# Side-chain changes in an antibody Fv against a Silvimonas cupredoxin domain

The target was a cupredoxin domain-containing protein from Silvimonas: MRKHLLALALASAALTATAWAEEPYEIKIEFKDGKASPTELVVPTGKKIRVVVSNTGSQAVEFESTQLRKEKVLGPGVTSSVILAPLSAGEYTWFDDFHQTTAKGKIIAK

The starting antibody Fv was: VH: QVQLQQPGTDLVKPGASVKLSCKASGYNVLIYAIHWVKQRPGQGLEWIGNILPENGNTNQNEKFKNKATLTVDKSSSTAYMHLSSLTSEDSAVYYCAIGLPRALYWGQGTTLTVSS VL: DIVMTQSQKFMSTSVGDRVSVTCKASQNIDDYVAWYQQKPGQSPKALIYSASSRYSGVPDRFTGSGSGTDFTLTISDVQSEDLTEYFCEQSFSPMATFGGGTKLEIK

This is the structural model for those sequences.
């Protein structure tokens, strides 16, 4: 009984230590059946950015930004993330490569 | 199927300027950033910058901000790099490149020689 | 700037060997590393993206590994056409930076 409590305490301490490390600025983009929401996201310069991307539709999605040199394929129902280095001020476009004209937007760093 | 067309060579005098071209062809190429990379003889690759043809937005290596100007002609899907105040340090092969999902395409490169 | 260091400029190997080319980043870049091959007089050819994923058409003998700061391109069963130059590149930042290159030569 006490051996299991000690193992849980060590696991909890390790998890809490890693959870309190550096946290990037987080933004979220939802892709659904050829649409993206939101289409404009504002982020601070000088901070790492976590882009949480989710596919809530029924078809495959590919989050892509050729300016940022990032891509991530998402099957239906999948949520994943892309990490960005701190950005200089500017606009960085992204799109769903399978719905390039309807599911697109930009990240604005300022 | 994307192709990037670059002229093979260009010969210029010190102090002059040159405009290097990179013609992109393929489906919907305007939404993909075109990157420019320098390689001096026997040396590694150095990223100069990129331009997004759709809107003309650029990102550039600070080292090249006063040397290179990136532009695009949307109607011909052609990216240009203008290099000014040429010196022997500018003699290099200049590549353009475009990234697509699970594929990366490079031009054949333009060999620029700056010589008296 | 994120510096990518390939500490070995030259490496000697033989056809049929297994060789590993290393690359070290000056900071944590997660898995945002690509590897390129370049033959003399040719443009670079992309081999690996995201540290370990092969581009289409790249032979299975090329494998990438690593995360964080230490990355490796391994070539198993080296072929004569593999005796050329290899570069790493980081794509963590929009400002790409490349390693200085490693040339594989016949032993």
């Amino acid at each position: 009984m006490r051996k299991h409590l000690l193992a849980l305490a060590l696991a909890s301490a390790a998890l809490t230590a890693t959870a309190w490390a550096e946290e990037p600025y987080e933004i979220k983009i939802e892709f659904k059946d050829g649409k993206a929401s939101p289409t404009e996201l504002v982020v601070p310069t000088g901070k790492k950015i976590r882009v949480v991307v989710s596919n809530t539709g029924s078809q495959a999605v590919e989050f892509e930004s050729t300016q940022l040199r990032k891509e991530k394929v998402l099957g239906p129902g999948v949520t994943s993330s892309v990490i960005l280095a701190p950005l200089s001020a500017g606009e960085y476009t992204w799109f769903d490569d399978f719905h390039q004209t309807t599911a697109k937007g930009k990240i604005i760093a300022k | 199927q994307v192709q990037l067309q670059q002229p093979g060579t260009d010969l210029v005098k010190p102090g002059a300027s040159v405009k290097l071209s990179c013609k992109a062809s393929g489906y919907n190429v305007l939404i993909y950033a075109i990157h420019w990379v320098k390689q001096r003889p026997g040396q590694g690759l150095e990223w100069i910058g990129n331009i997004l043809p759709e809107n003309g937005n650029t990102n550039q290596n600070e080292k090249f901000k006063n040397k290179a100007t990136l532009t695009v002609d949307k109607s011909s899907s052609t990216a240009y790099m203008h290099l000014s105040s040429l010196t022997s340090e500018d003699s290099a092969v200049y590549y353009c490149a475009i990234g697509l999902p699970r594929a990366l395409y490079w031009g054949q490169g333009t060999t620029l020689t700056v010589s008296s | 700037d994120i510096v990518m260091t390939q500490s070995q400029k030259f490496m000697s190997t033989s056809v049929g060997d297994r060789v590993s080319v290393t690359c070290k980043a000056s900071q944590n870049i997660d898995d945002y590393v690509a590897w390129y091959q370049q033959k003399p007089g040719q443009s670079p050819k992309a081999l690996i993206y995201s540290a370990s994923s092969r581009y289409s058409g790249v032979p299975d003998r090329f494998t990438g590994s690593g995360s964080g700061t230490d990355f490796t391109l391994t070539i198993s069963d080296v072929q004569s056409e593999d005796l050329t130059e290899y570069f790493c590149e980081q794509s963590f930042s929009p400002m790409a930076t490349f390693g200085g290159g490693t040339k594989l030569e016949i032993k």

The site centred on target residues Glu64 to Glu71, flanked by Ile83 to Leu87 and Glu91 to Gln100. Binder residues are marked HC (heavy chain) or LC (light chain) and numbered sequentially along each chain; unmarked residues are the target's. Each candidate was built on the incumbent, the best design so far. All structures and binding outcomes were predicted, and none was measured.

## CDR-H2 and the light-chain loops

The first candidate was HC L52H + LC S93L. HC Leu52 lay against Gln67 and Thr93, while LC Ser93 grazed Lys70 and Ala85. The pair sharply reduced predicted binding. No reliable complex emerged, so a polar ring replacing leucine and added bulk at LC 93 were both possible causes.

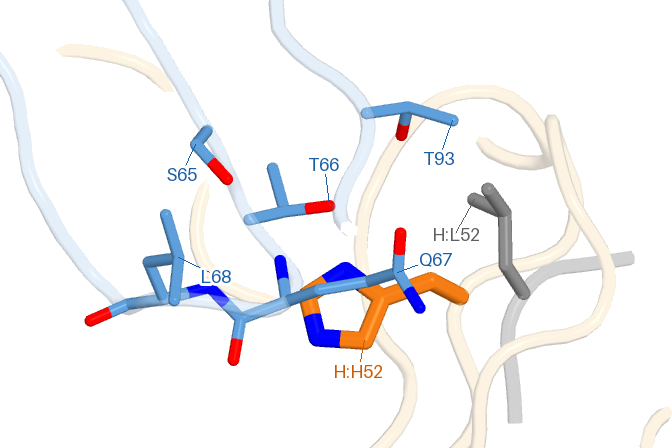
HC L52H, overlaid on the earlier pose near Gln67 and Thr93, with the old side chain gray, the new orange and the target blue. Dashes in these pictures mark polar contacts in a single prediction; only those that persist from model to model count as bonds in the text.

In HC L52Y + LC Y32W + LC Y49K, the same leucine changed alongside LC Tyr32, which touched Lys70 and Ile83 and hydrogen-bonded to the latter's backbone, and framework LC Tyr49, which brushed Glu71. Modelled binding was severely impaired. The pose was uncertain, although the larger rings may have crowded the interface.

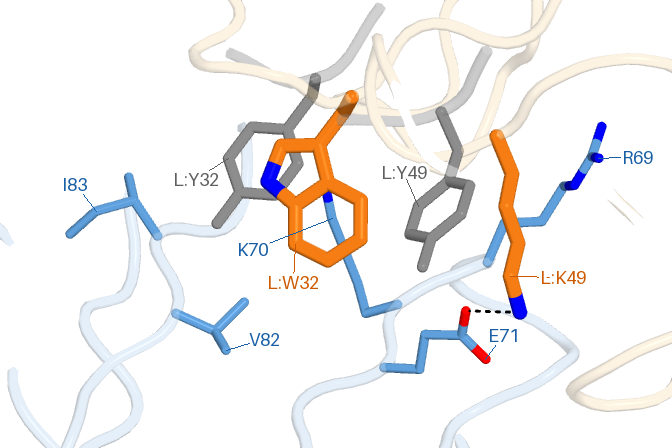
LC Y32W and LC Y49K beside Lys70, Glu71 and Ile83.

## Around Thr66 and Arg69

Next came HC A33P + HC G99D + HC L104F. HC Ala33 touched Thr66 and Gln67, with a backbone hydrogen bond to Thr66; HC Gly99 skimmed Glu64 and Thr66; HC Leu104 had no persistent contact. The combination strengthened the predicted interaction and became the incumbent. HC Asp99 formed a salt bridge with Arg69, which HC Phe104 grazed. HC Pro33, lacking an amide hydrogen, kept the packing but lost the bond, while the HC Ile31 backbone gained one to Thr66. HC Asn57 and HC Asn59 gained hydrogen bonds to the Glu91 backbone and Tyr92, while HC Asn28 and HC Ile31 let go of Gln100. No single change could be credited.

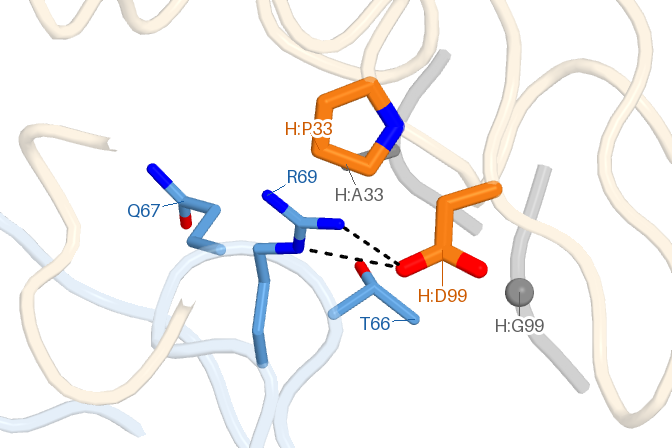
HC A33P and HC G99D with Thr66, Gln67 and Arg69.

HC D99Y + LC D31N replaced that bridging aspartate and a light-chain residue without steady contact. This candidate outperformed the incumbent in prediction and succeeded it. HC Tyr99 met Arg69 only lightly, LC Asn31 stayed clear, and HC His35 and LC Pro94 lost contact with Arg69 and Tyr92, respectively. The contacts did not explain the gain, but the salt bridge appeared dispensable.

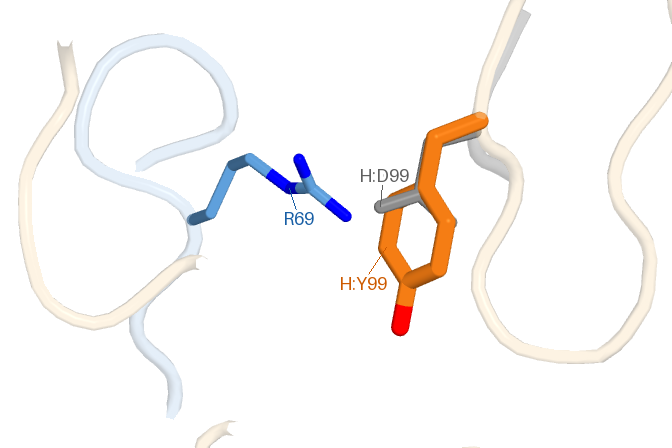
HC D99Y beside Arg69.

HC N57L + LC D30Y + LC M95F altered the asparagine bonded to the Glu91 backbone and two residues lacking stable contacts. Expected affinity fell far below the incumbent's, and no dependable pose was found. Leucine could not supply that side-chain bond, but either new aromatic ring might also have interfered.

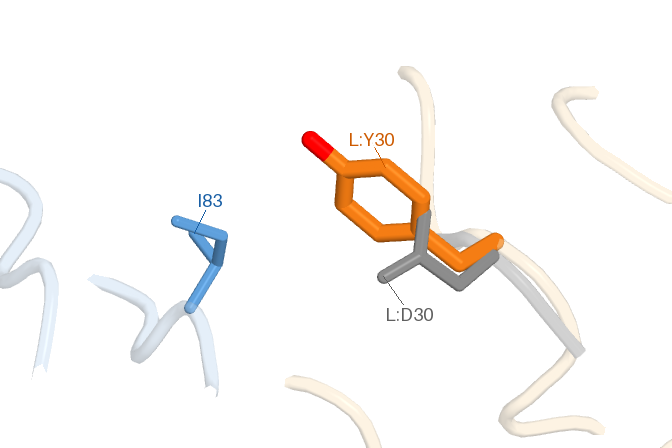
LC D30Y, overlaid on the earlier pose near Ile83.

In LC E89K + LC S93Y, the original glutamate formed a salt bridge with Arg69 and the serine brushed Ala85. Predicted binding was greatly reduced, with no convincing complex. Placing a positive charge opposite arginine was a likely cause, although LC 93 had also been enlarged.

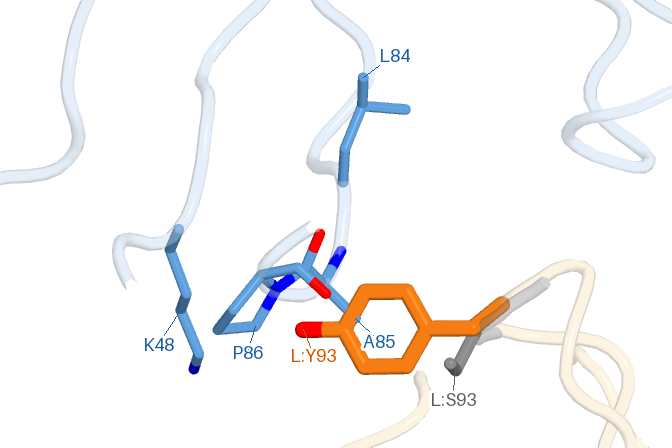
LC S93Y, overlaid on the earlier pose near Lys48, Ala85 and Pro86.

HC Y32N + LC S91I changed residues resting against Thr66 and Arg69, respectively. Together they badly impaired modelled binding. Both contacts persisted, leaving the loss unexplained; asparagine may have covered Thr66 less well, or branched isoleucine may have fitted poorly beside Arg69.

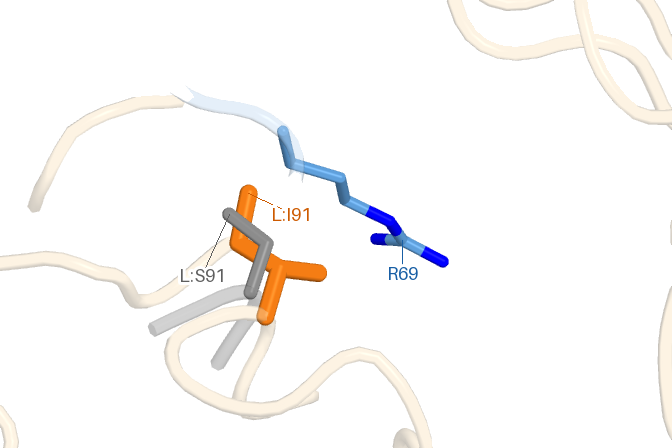
LC S91I beside Arg69.

HC Y99R + LC F92Y involved the tyrosine grazing Arg69 and a phenylalanine that lay against Ile83 and Ala85, its backbone hydrogen-bonded to Lys70. The predicted interaction weakened greatly, and the pose became unreliable. Repulsion from Arg69 was plausible, as was a hydroxyl ill suited to the nonpolar patch.

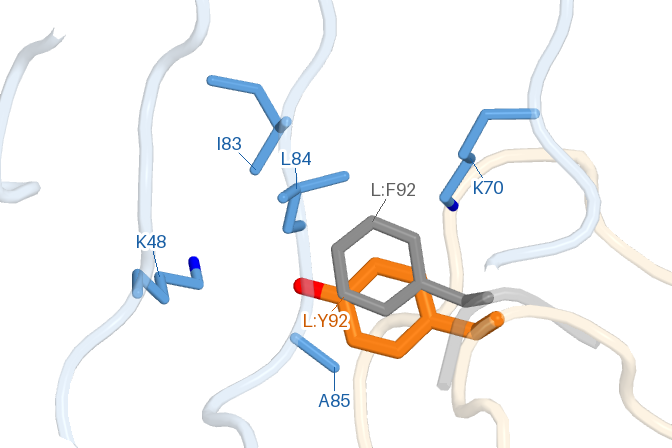
LC F92Y with Lys70, Ile83 and Ala85.

HC P33A + HC A103T reverted the proline touching Thr66 and Gln67 and replaced an alanine without lasting contact. The candidate was predicted to perform like the incumbent, which was retained. HC Ala33 regained its bond to Thr66 as HC Ile31 lost its own. HC His35 bonded to the Thr66 backbone, contacts with Gln100 returned, HC Leu52 left Gln67, and HC Thr103 stayed clear. These exchanges apparently balanced, suggesting that proline was not essential.

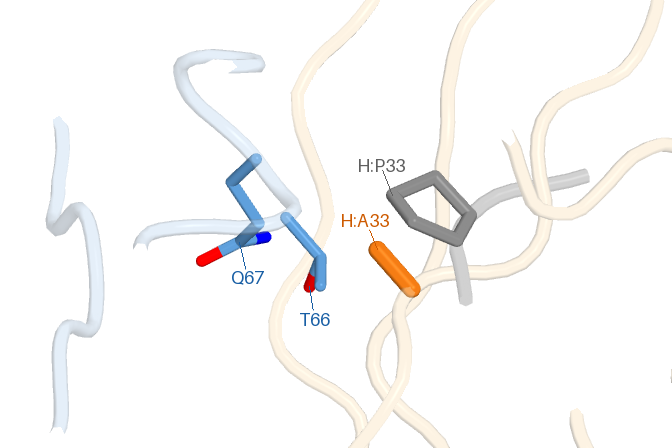
HC P33A with Thr66 and Gln67.

## CDR-L1 and the neighbouring loops

In HC I31P + LC Y32F, the isoleucine's backbone had bonded to Thr66 and the tyrosine had leaned on Lys70. The pair lowered computed affinity. Both contacts survived, but the HC Asn57 bond to Glu91 disappeared. A stiffer loop or the missing hydroxyl might have mattered; the contacts gave no clear answer.

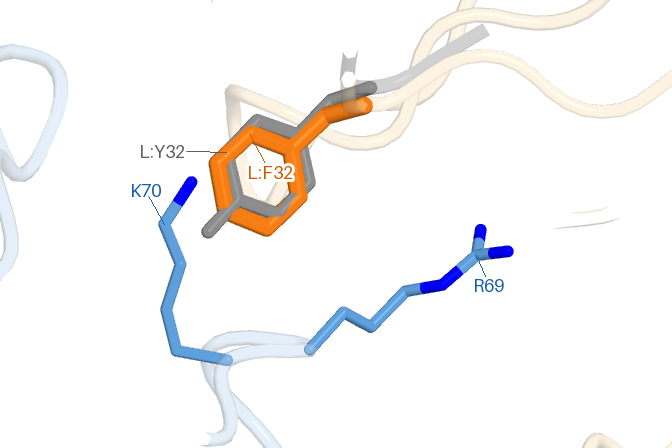
LC Y32F beside Arg69 and Lys70.

LC V33L enlarged a residue with no steady target contact. It did essentially nothing to predicted binding and was not kept. Leucine likewise stayed off the target, consistent with a tolerated change outside the interface.

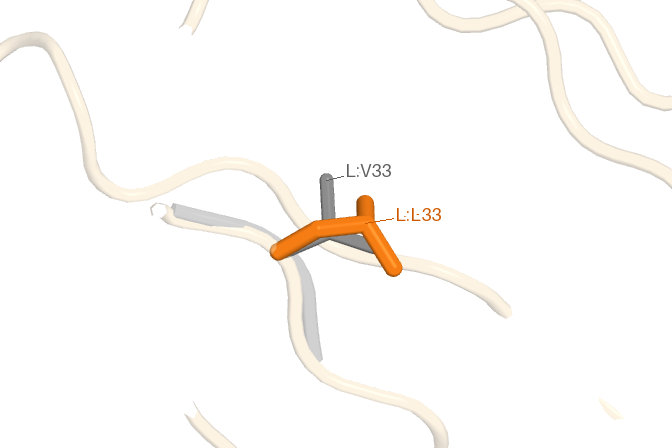
LC V33L, with no target residue close enough to draw.

HC L52P + LC Y32G + LC F92I replaced side chains touching, in turn, Gln67, Lys70 and the Ile83/Ala85 patch. Modelled binding was heavily impaired, and no credible pose remained. Removing two aromatic rings probably cost packing, while proline may have distorted CDR-H2.

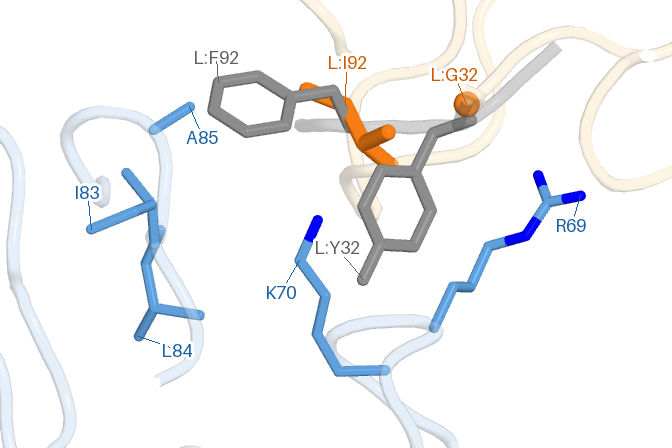
LC F92I and LC Y32G, overlaid on the earlier pose near Lys70, Ile83 and Ala85.

HC Y99L + LC E89R exchanged both the tyrosine skimming Arg69 and the glutamate paired with it. The predicted interaction was much weaker, without a trustworthy pose. As with lysine earlier, charge reversal at LC 89 was the natural suspect, though neither reversal was tested alone.

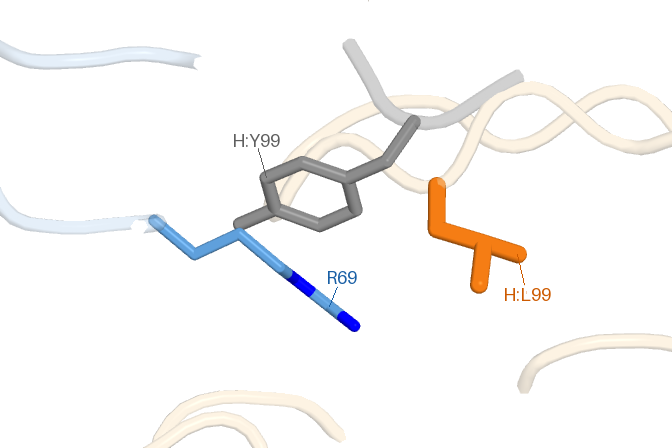
HC Y99L, overlaid on the earlier pose near Arg69.

## CDR-L3 and the heavy-chain rim

In HC P33S + HC N55Y + LC S91Y, the proline had touched Thr66 and Gln67, the asparagine had brushed Thr93, and the serine had met Arg69. The candidate underperformed the incumbent in prediction. Yet HC Ser33 hydrogen-bonded to Thr66, HC Tyr55 rested on Thr93, LC Tyr91 kept Arg69 and added a backbone bond to Lys70, and HC Glu54 paired with Lys104. HC Ile31 and HC Tyr32 lost their hold on Thr66, which may have outweighed those additions.

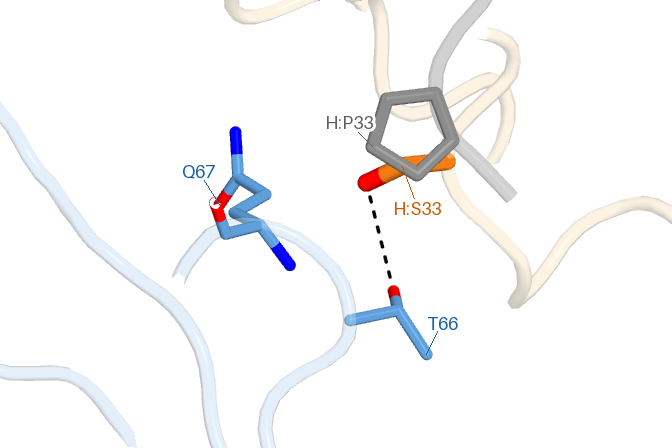
HC P33S with Thr66 and Gln67.

HC L52N + LC F92L + LC A96T altered the leucine on Gln67, the phenylalanine on Ile83 and Ala85, and an alanine just reaching Arg69. Expected affinity dropped steeply, and the complex could not be placed reliably. Lost nonpolar packing or crowding near Arg69 could have been responsible.

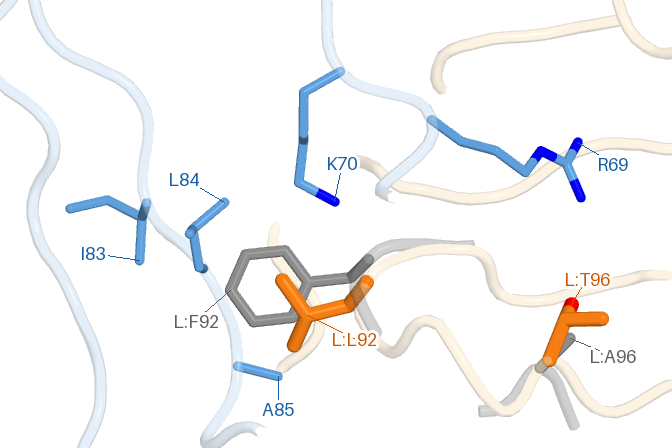
LC F92L and LC A96T with Arg69, Ile83 and Ala85.

HC Y32R + LC S91P + LC F92P changed residues contacting Thr66, Arg69 and the Lys70/Ile83/Ala85 surface. Predicted binding was drastically reduced, with no secure pose. Consecutive prolines may have bent CDR-L3 away from Lys70, and two aromatic contacts were also removed.

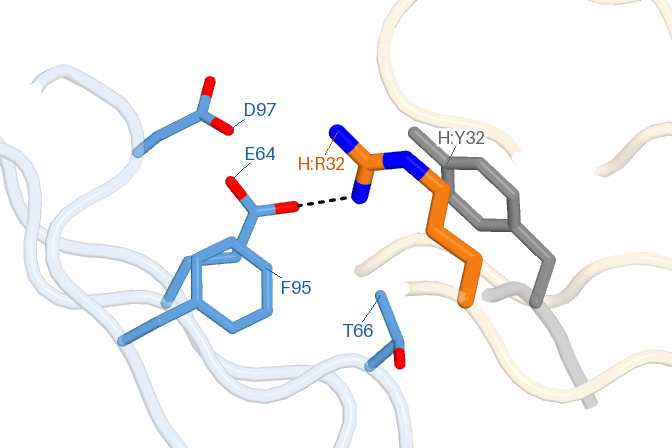
HC Y32R with Glu64, Thr66, Phe95 and Asp97.

LC P94V replaced a proline lying against Leu68 and Leu87. It improved modelled binding and became the incumbent. Valine kept only the Leu68 contact, and the HC Asn57 bond to Glu91 was lost. The gain belonged to this change alone but was not explained by the contacts; a freer backbone may have let CDR-L3 settle better.

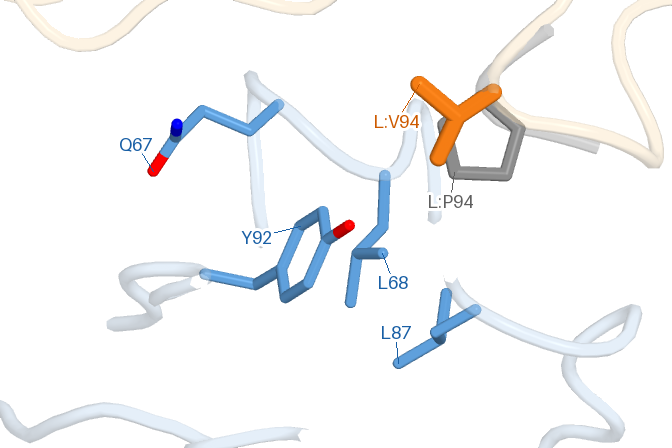
LC P94V with Leu68 and Leu87.

## The preferred interface

The best design carried HC A33P + HC G99Y + HC L104F + LC D31N + LC P94V. It had a confidently modelled interface and far better predicted binding than the start.

Its sequence was: VH: QVQLQQPGTDLVKPGASVKLSCKASGYNVLIYPIHWVKQRPGQGLEWIGNILPENGNTNQNEKFKNKATLTVDKSSSTAYMHLSSLTSEDSAVYYCAIYLPRAFYWGQGTTLTVSS VL: DIVMTQSQKFMSTSVGDRVSVTCKASQNIDNYVAWYQQKPGQSPKALIYSASSRYSGVPDRFTGSGSGTDFTLTISDVQSEDLTEYFCEQSFSVMATFGGGTKLEIK

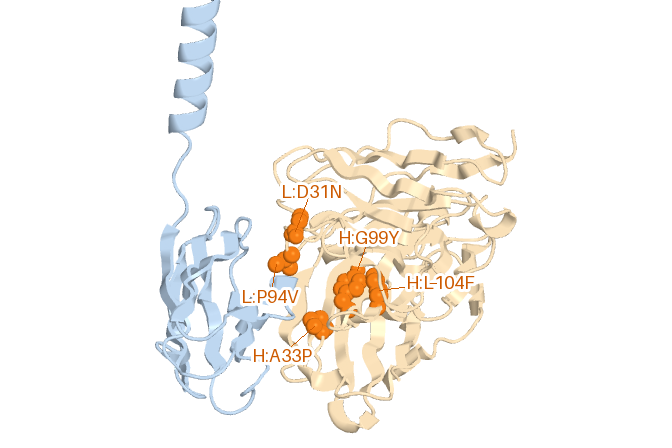
The final complex, with the target pale blue, the binder pale orange and side chains differing from the start as orange spheres.

The predictions favored a binder gripping Thr66 to Lys70. Arg69 was best met by acidic LC Glu89, small LC Ser91 and aromatic HC Tyr99. Lys70 took the ring of LC Tyr32 and backbone bonds from LC Ser91 and LC Phe92, whose ring covered Ile83 and Ala85. Leu68 suited a compact nonpolar residue, LC Val94. Thr66 and Gln67 were held by the HC Ile31 backbone, aromatic HC Tyr32, aliphatic HC Leu52 and proline at HC 33, where alanine also appeared acceptable.

The predictions disfavored positive charge near Arg69, bulk at LC 91 or LC 93, and replacement of HC Leu52, LC Phe92 or either chain's Tyr32. Those cautions all came from combined changes, so the individual costs remained uncertain. Additional contacts did not reliably signal stronger predicted binding, and preserving the fit around this central segment appeared to matter more.